A phenylalanine on a β-strand is the landmark of this site, a broad aromatic ring with small hydrophobic residues nearby and charged ones farther out. It belongs to a 4'-phosphopantetheinyl transferase domain-containing protein from Eubacteriales, and the binder is a nanobody of 119 residues. All the structures and binding effects described here are computed, and none has been measured.

The target sequence, possibly a single domain of the protein: MTGIDVADVNRIERLLKYNPTFLDSLFCAEEKEYLALRGNNPETIAEFLSLKEAALKALDAREKSDGYSLVEVRVLPNGRHGLVLKGEFRDKKVSASIFHTENNAVAVAETAEN

The starting nanobody: QVQLVESGGGLVQAGGSLRLSCAASGSIGSINVMGWYRQAPGKQRELVAAITRRGATNYADSVKGRFTISRDNAKNTVYLQMNSLKPGDTAVYYCNLIKLDGDRTYDYWGQGTQVTVSS

Folding the sequences together gives this model.
Amino acid sequence: MTGIDVADVNRIERLLKYNPTFLDSLFCAEEKEYLALRGNNPETIAEFLSLKEAALKALDAREKSDGYSLVEVRVLPNGRHGLVLKGEFRDKKVSASIFHTENNAVAVAETAEN
Amino acid sequence: QVQLVESGGGLVQAGGSLRLSCAASGSIGSINVMGWYRQAPGKQRELVAAITRRGATNYADSVKGRFTISRDNAKNTVYLQMNSLKPGDTAVYYCNLIKLDGDRTYDYWGQGTQVTVSS
């Protein structure tokens, strides 16, 4: 299955300014640590968010209340993004690609077919 | 190296429908996303809808249920069916293609087509 998500960097920037606690609801401690090392810049946050959302869509899990805790983003040594799947998804395989426009992060995620 | 040609814009009464088309030519790559963005005067360009080659879609909340994106991979053409149009949908609509080539992303934009919804 394939999932896509588009995250608006300017919207993320506004959320950080007015309601920064949104990071706590979306990201685990390890993810937040990496984001903090990058200065919580809205571009990196948009990348992480779009990747998590695209993966949940590809897993057909966008309505799960704990979905964000089951998909974690990591940045690999080569700079590419990887996904760590947990809980009921720990044995699934999801690949993802990240694209950019001037103001958006665009993530596409794919599962192995049934 | 990628050219995008939009068509289908125009003037329509509120409640009406329009269908936008955008044909891509050139080297669009095997890994790409096509979509539509819009920009009203004095506002930032915003996503309307995006679609992958395999047909996965993403819609802005403001258009869900009213707009439908589709694509014809044989023609490298993306479509936006816009139903139940409102004056707030008035904007220039831009076709977008993004592709991944190696580790680099490239984005391309059409010249835009005006959509005007009168009350």
């Amino acid at each position: 299955m394939t999932g896509i998500d588009v995250a608006d960097v300017n919207r993320i920037e506004r959320l950080l300014k007015y309601n920064p606690t949104f990071l706590d609801s979306l990201f685990c401690a390890e993810e937040k640590e990496y984001l903090a090392l990058r200065g919580n810049n809205p571009e990196t946050i948009a990348e992480f968010l779009s990747l998590k959302e695209a993966a949940l869509k590809a897993l057909d899990a966008r309505e799960k209340s704990d979905g964000y805790s089951l998909v974690e983003v990591r940045v690999l040594p080569n700079g590419r993004h990887g996904l760590v799947l947990k809980g009921e998804f720990r044995d699934k395989k999801v690949s993802a690609s990240i694209f950019h426009t001037e103001n958006n992060a665009v993530a596409v995620a794919e599962t192995a077919e049934n | 190296q990628v050219q995008l040609v939009e068509s289908g814009g125009g003037l329509v009464q509120a409640g009406g429908s329009l269908r936008l088309s955008c044909a891509a030519s050139g080297s669009i790559g095997s890994i790409n996303v096509m979509g539509w963005y819009r920009q009203a005067p004095g506002k930032q360009r915003e996503l309307v809808a995006a679609i992958t080659r395999r047909g996965a879609t993403n819609y802005a909340d403001s258009v869900k249920g009213r707009f439908t994106i589709s694509r014809d991979n044989a023609k490298n053409t993306v479509y936006l069916q816009m139903n139940s149009l409102k004056p707030g949908d008035t904007a220039v609509y831009y076709c977008n293609l993004i592709k991944l080539d190696g580790d680099r992303t490239y984005d391309y934009w059409g010249q835009g087509t005006q959509v005007t919804v009168s009350s």

Residues are numbered sequentially along each chain, without an antibody numbering scheme. The phenylalanine is the target's Phe99, and in the starting model the nanobody surrounds it with Ile31 and Val33 from CDR1 and Ile98, Leu100 and Thr105 from CDR3. CDR2 lies over the target's Thr2, Ile4 and Val108. Each mutant is made from the best design so far and compared with it.

What does Asn58→Asp do in CDR2?

Result: The modelled interface improves. Asn58 only grazes the target's Ile4, Asp5, Val6 and Lys57. Aspartate is nearly the same size but negatively charged, and it forms a salt bridge with Lys57, makes a hydrogen bond to the backbone of Val6 and rests against Ile4. It also comes close to the like charge of the target's Asp5, a cost that the new interactions apparently outweigh. Asp58 is carried forward.

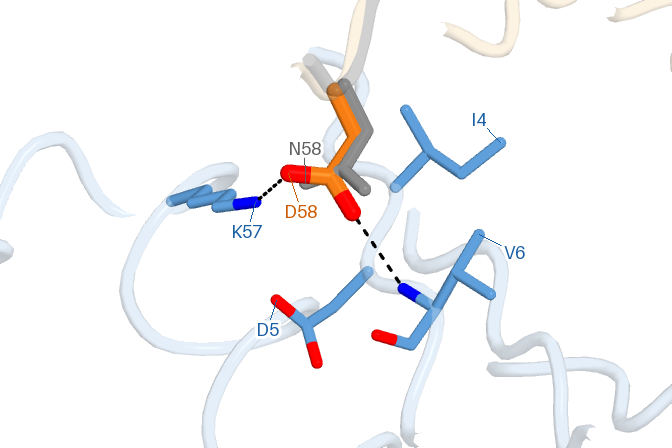
Asn58→Asp beside the target's Ile4, Asp5, Val6 and Lys57, with the old side chain in gray, the new one in orange and target residues in blue. In every panel, a dashed line is a polar contact in that particular model; only those that persist from model to model count as bonds in the text.

How does Asp58→Ser compare at the same position?

Result: This mutation is predicted to be harmful. Serine still touches the target's Ile4 and avoids the repulsion from Asp5, but it gives up both the Lys57 salt bridge and the bond to the Val6 backbone. Since neutral asparagine and serine both trail aspartate, the negative charge probably matters. Asp58 stays.

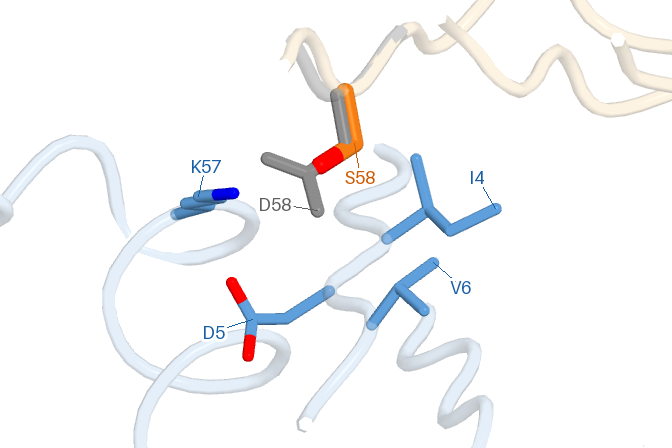
Asp58→Ser, shown with Ile4, Asp5, Val6 and Lys57 of the target.

What happens with Leu100→Tyr in CDR3?

Result: The modelled interface deteriorates sharply. Tyrosine lies against the target's Phe99, as leucine does, but the binder's Ile31 and Val33 lose their hold on that ring. Farther off, the binder's Gln44 loses a hydrogen bond to the target's Asn10, while its Asp107 gains contact with Thr101. The larger side chain seems to disturb the cluster around Phe99, and Leu100 is retained.

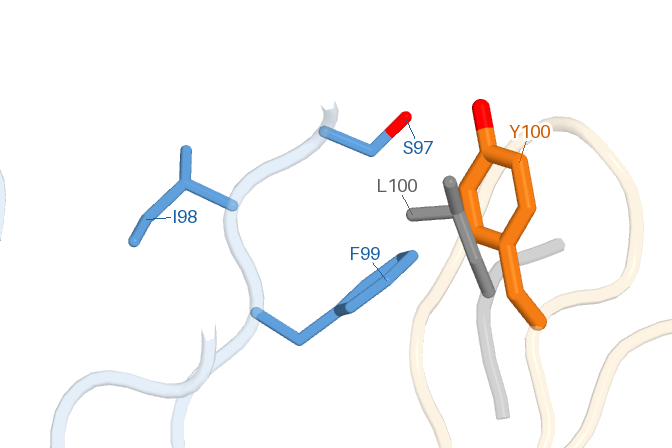
Leu100→Tyr next to the target's Ser97, Ile98 and Phe99.

And Ala50→Val, in CDR2?

Result: The change is predicted to be harmless, with no clear gain. Alanine hardly reaches the target's Ile4 and Val6, whereas valine's extra methyl groups settle against both. The hydrophobic match looks sensible, and the contacts do not explain why it earns nothing. The best design so far keeps Ala50.

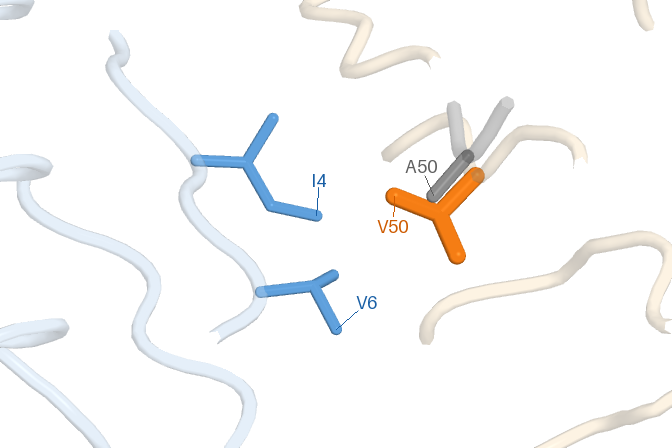
Ala50→Val with the target's Ile4 and Val6.

How does the nanobody respond to Thr52→Tyr, also in CDR2?

Result: The prediction is that it is very harmful. Threonine sits against the target's Ile4 and Val108. Tyrosine keeps Val108, trades Ile4 for Thr2 and reaches Glu110 with a hydrogen bond. Elsewhere the binder's Asp107 picks up the target's Thr101, but its framework loses the Gln44 bond to Asn10 and the Trp109 contact with Thr101. Making room for the ring may shift the whole nanobody, at a price the new bond cannot repay. Thr52 remains.

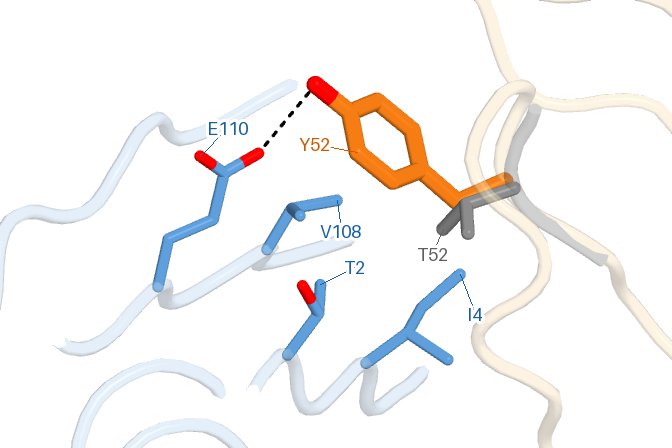
Thr52→Tyr among the target's Thr2, Ile4, Val108 and Glu110.

What about Leu100→Phe in CDR3?

Result: Here the modelled interface deteriorates badly. Phenylalanine meets the target's Phe99, yet the binder's Ile31 and Val33 come away from it, just as they do with tyrosine. That points to the bulk and flat shape of the ring, rather than tyrosine's hydroxyl, as the likely trouble. Leucine appears to leave room for its neighbours, and it stays.

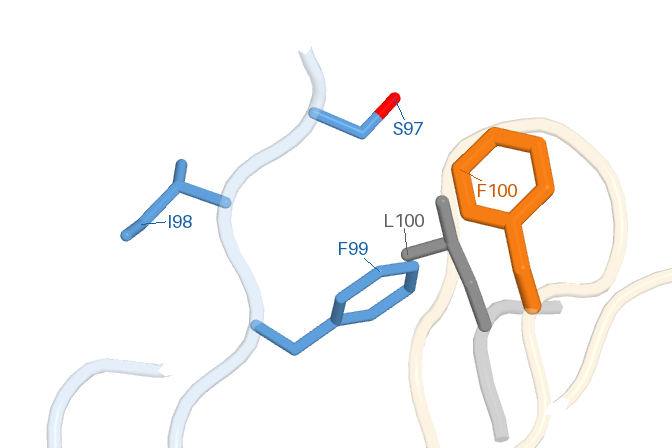
Leu100→Phe alongside Ser97, Ile98 and Phe99 of the target.

What is the effect of Asp107→Gly, farther along CDR3?

Result: It is predicted to be strongly harmful. Asp107 only brushes the target's His100, Thr101 and Glu102, but with glycine the position has no steady contact and the nanobody adopts a different pose. Such faint contacts hardly explain so large an effect. Glycine frees the backbone, so one possibility is that aspartate helps CDR3 hold its shape. The mutation is dropped.

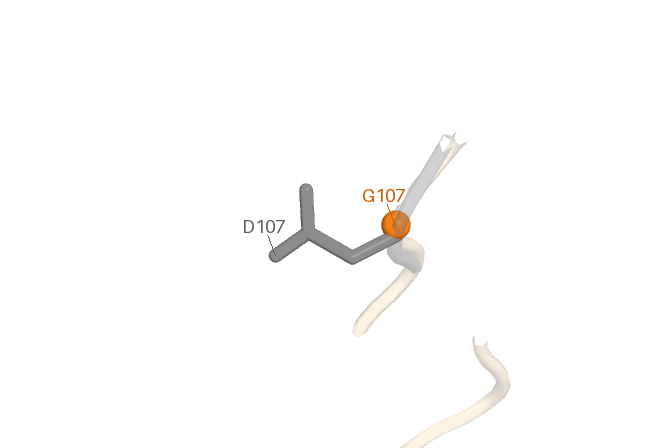
Asp107→Gly, with the old binder laid onto the new pose and no target residue near enough to draw.

Where does Thr52→Leu in CDR2 lead?

Result: To a large deterioration of the modelled interface. Leucine touches the same target residues as threonine, Ile4 and Val108, but the binder's Ile31 and Val33 lose Phe99. Its Gln44 switches its hydrogen bond from the target's Asn10 to Arg14, and its Asp107 gains Thr101. Both larger residues tried here rearrange distant contacts, which suggests that the space suits something as compact as threonine. Thr52 is kept.

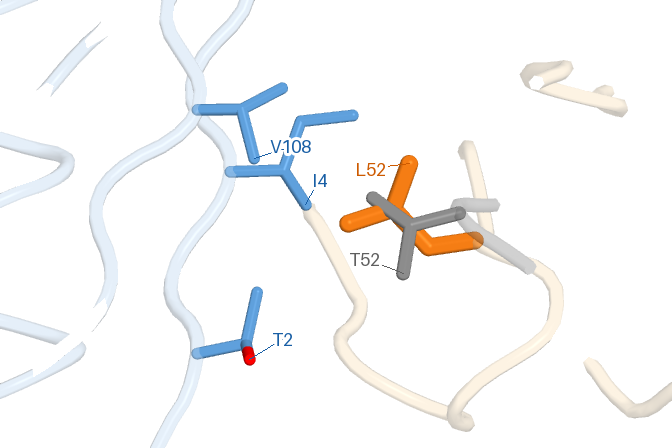
Thr52→Leu with the target's Thr2, Ile4 and Val108.

What does Ile31→Thr do in CDR1?

Result: The modelled interface is essentially unchanged. Threonine is smaller and more polar than isoleucine, but it is likewise branched at the β-carbon and still leans on the target's Phe99. Maintaining that contact may matter more than how hydrophobic the side chain is. With nothing gained, Ile31 stays.

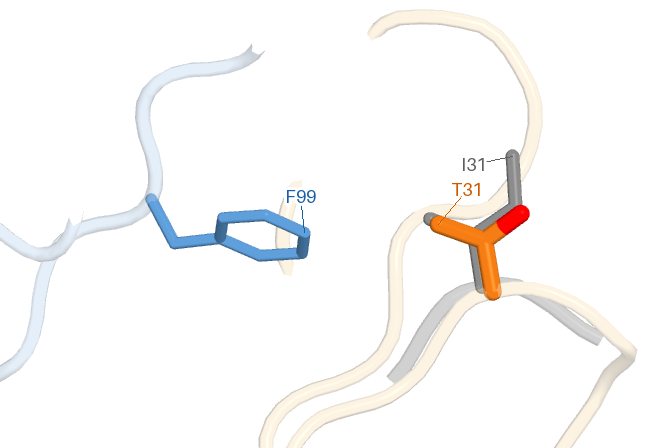
Ile31→Thr beside the target's Phe99.

How does Thr105→Ser fare in CDR3?

Result: This mutation is predicted to be helpful. Threonine rests against the target's Phe99 and His100, while serine, a methyl group smaller, makes a hydrogen bond to the His100 backbone. The binder's Gln44 also gains packing against the target's Asn10. Both side chains carry a hydroxyl, so shedding the methyl plausibly lets it find a better angle to the backbone. Ser105 joins Asp58 in the best design so far.

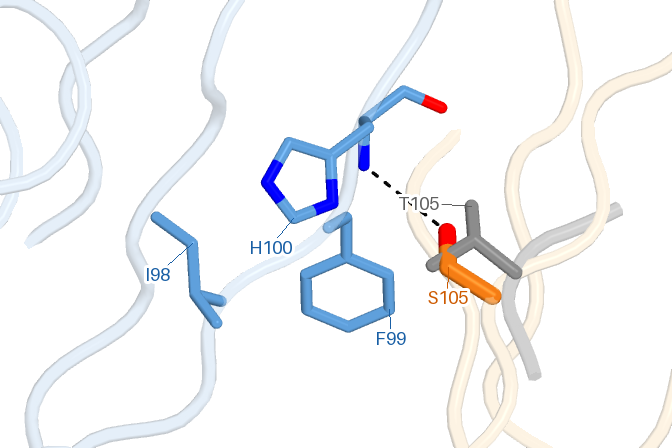
Thr105→Ser next to the target's Ile98, Phe99 and His100.

What does Asp107→Gly do with Ser105 in place?

Result: Again it is predicted to be very harmful. In this background Asp107 lies against the target's Thr101, and with glycine the model cannot place the nanobody with any confidence, so there are no reliable new contacts to interpret. Both glycine mutants fit the idea that this position steadies CDR3, though neither shows whether the charge is needed. Asp107 remains.

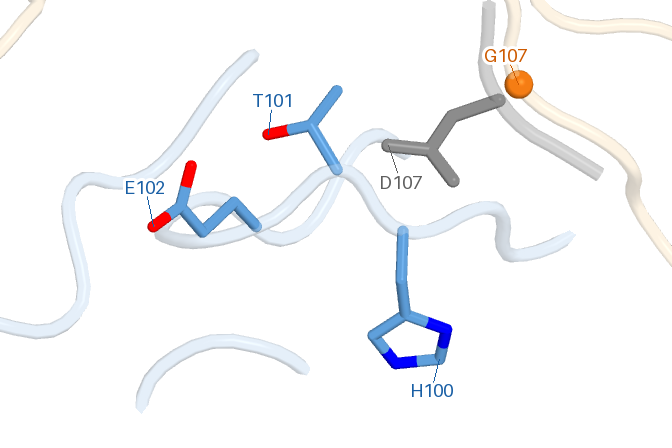
Asp107→Gly with His100, Thr101 and Glu102 of the target.

And Thr57→Gly, in CDR2?

Result: The substitution is predicted to be harmless, though no better. The binder's Thr57 makes only glancing contact with the target's Ile4, and so does glycine. This side chain seems to contribute little, and the loop appears to tolerate the added flexibility. Thr57 is left as it is.

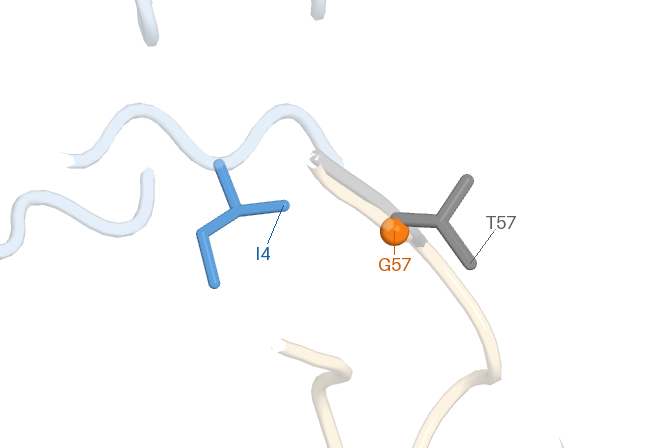
Thr57→Gly near the target's Ile4.

What follows from Ser105→Val in CDR3?

Result: The modelled interface deteriorates steeply. Valine presses on the target's Phe99 but has no hydroxyl to bond with the His100 backbone. The binder's Ile31 also loses Phe99, and its Asp103 loses a salt bridge with the target's Arg80. Serine outperforms both threonine and valine, so a small, unbranched hydrogen-bonding side chain seems to fit best. Ser105 stays.

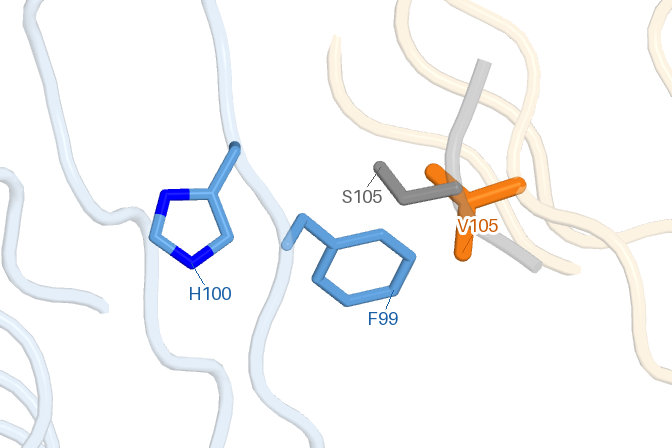
Ser105→Val beside the target's Phe99 and His100.

How does the nanobody take Ile98→Val, also in CDR3?

Result: The modelled interface improves. The binder's Ile98 touches the target's Phe99, Thr101 and Val106, whereas the shorter valine keeps only Phe99. The contacts alone do not account for the gain, but isoleucine may slightly overfill this spot, with valine letting the surfaces settle together. Val98 is carried forward.

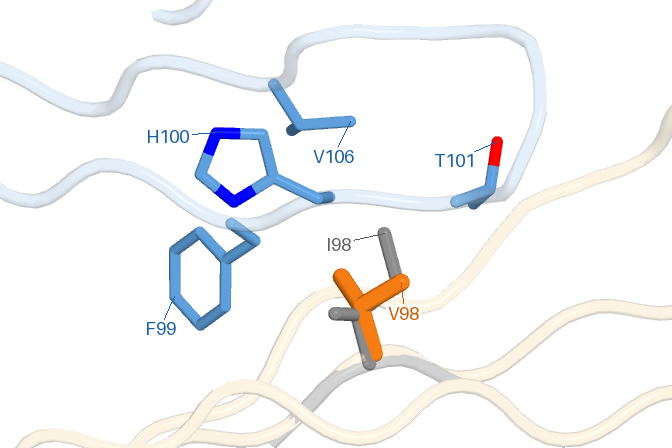
Ile98→Val with the target's Phe99, His100, Thr101 and Val106.

What about Val98→Tyr at that position?

Result: The mutation is predicted to be highly harmful. Tyrosine keeps the target's Phe99 and reaches Thr101 and Val106 again, while the binder's Trp109 loses Thr101. Valine does best, isoleucine less well and tyrosine far worse than valine, consistent with a tight space where extra bulk displaces neighbours. Val98 is retained.

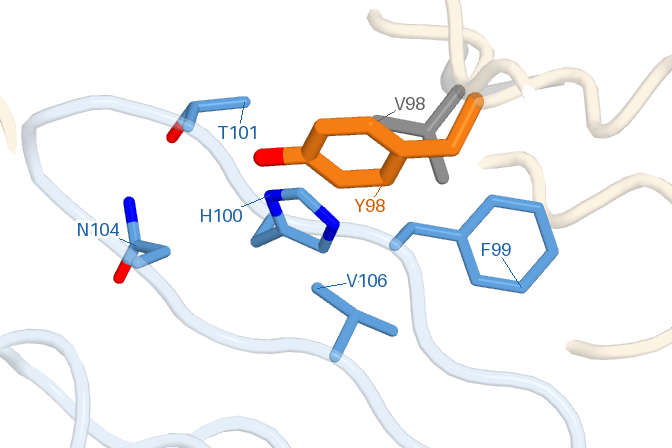
Val98→Tyr among the target's Phe99, His100, Thr101, Asn104 and Val106.

What does Arg54→Gln do in CDR2?

Result: It is predicted to be harmless, leaving the design about level. Arg54 forms a salt bridge with the target's Glu110 in the starting model, but in the best design so far it only skims Thr2 and Glu110. Glutamine does the same, so the positive charge probably adds little here. Arg54 stays.

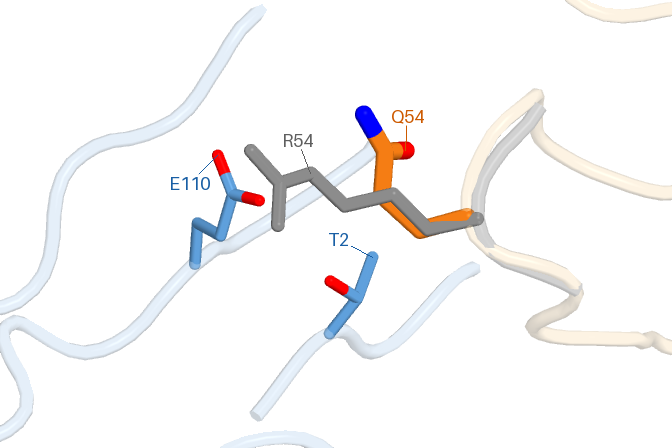
Arg54→Gln near Thr2 and Glu110 of the target.

The best design overall is Asn58→Asp/Ile98→Val/Thr105→Ser. Its interface is modelled with confidence and is predicted to be far better than that of the starting nanobody.

Its sequence: QVQLVESGGGLVQAGGSLRLSCAASGSIGSINVMGWYRQAPGKQRELVAAITRRGATDYADSVKGRFTISRDNAKNTVYLQMNSLKPGDTAVYYCNLVKLDGDRSYDYWGQGTQVTVSS

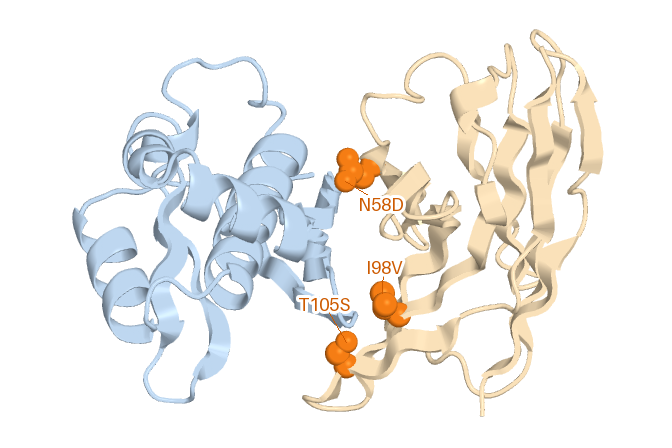
The final complex, with the target in pale blue, the binder in pale orange and the side chains that differ from the start as orange spheres.

For this target, the predictions favor surrounding Phe99 with modestly sized side chains: the binder's Ile31, Val33, Val98 and Leu100, with threonine tolerated at 31. A compact Thr52 suits the target's Ile4 and Val108, while the binder's Leu47 covers Val6 and its Asp107 and Trp109 meet Thr101. The favored polar anchors are an aspartate at binder position 58, for the target's Lys57 and Val6 backbone, and a serine at 105, for the His100 backbone.

Binder positions 50, 54 and 57 accept the substitutions tried, without predicted benefit. The models argue against aromatic rings at 98 and 100, larger residues at 52, valine at 105 and glycine at 107. Above all, they favor side chains that fit without dislodging their neighbours, even when a bigger one would touch more of the target.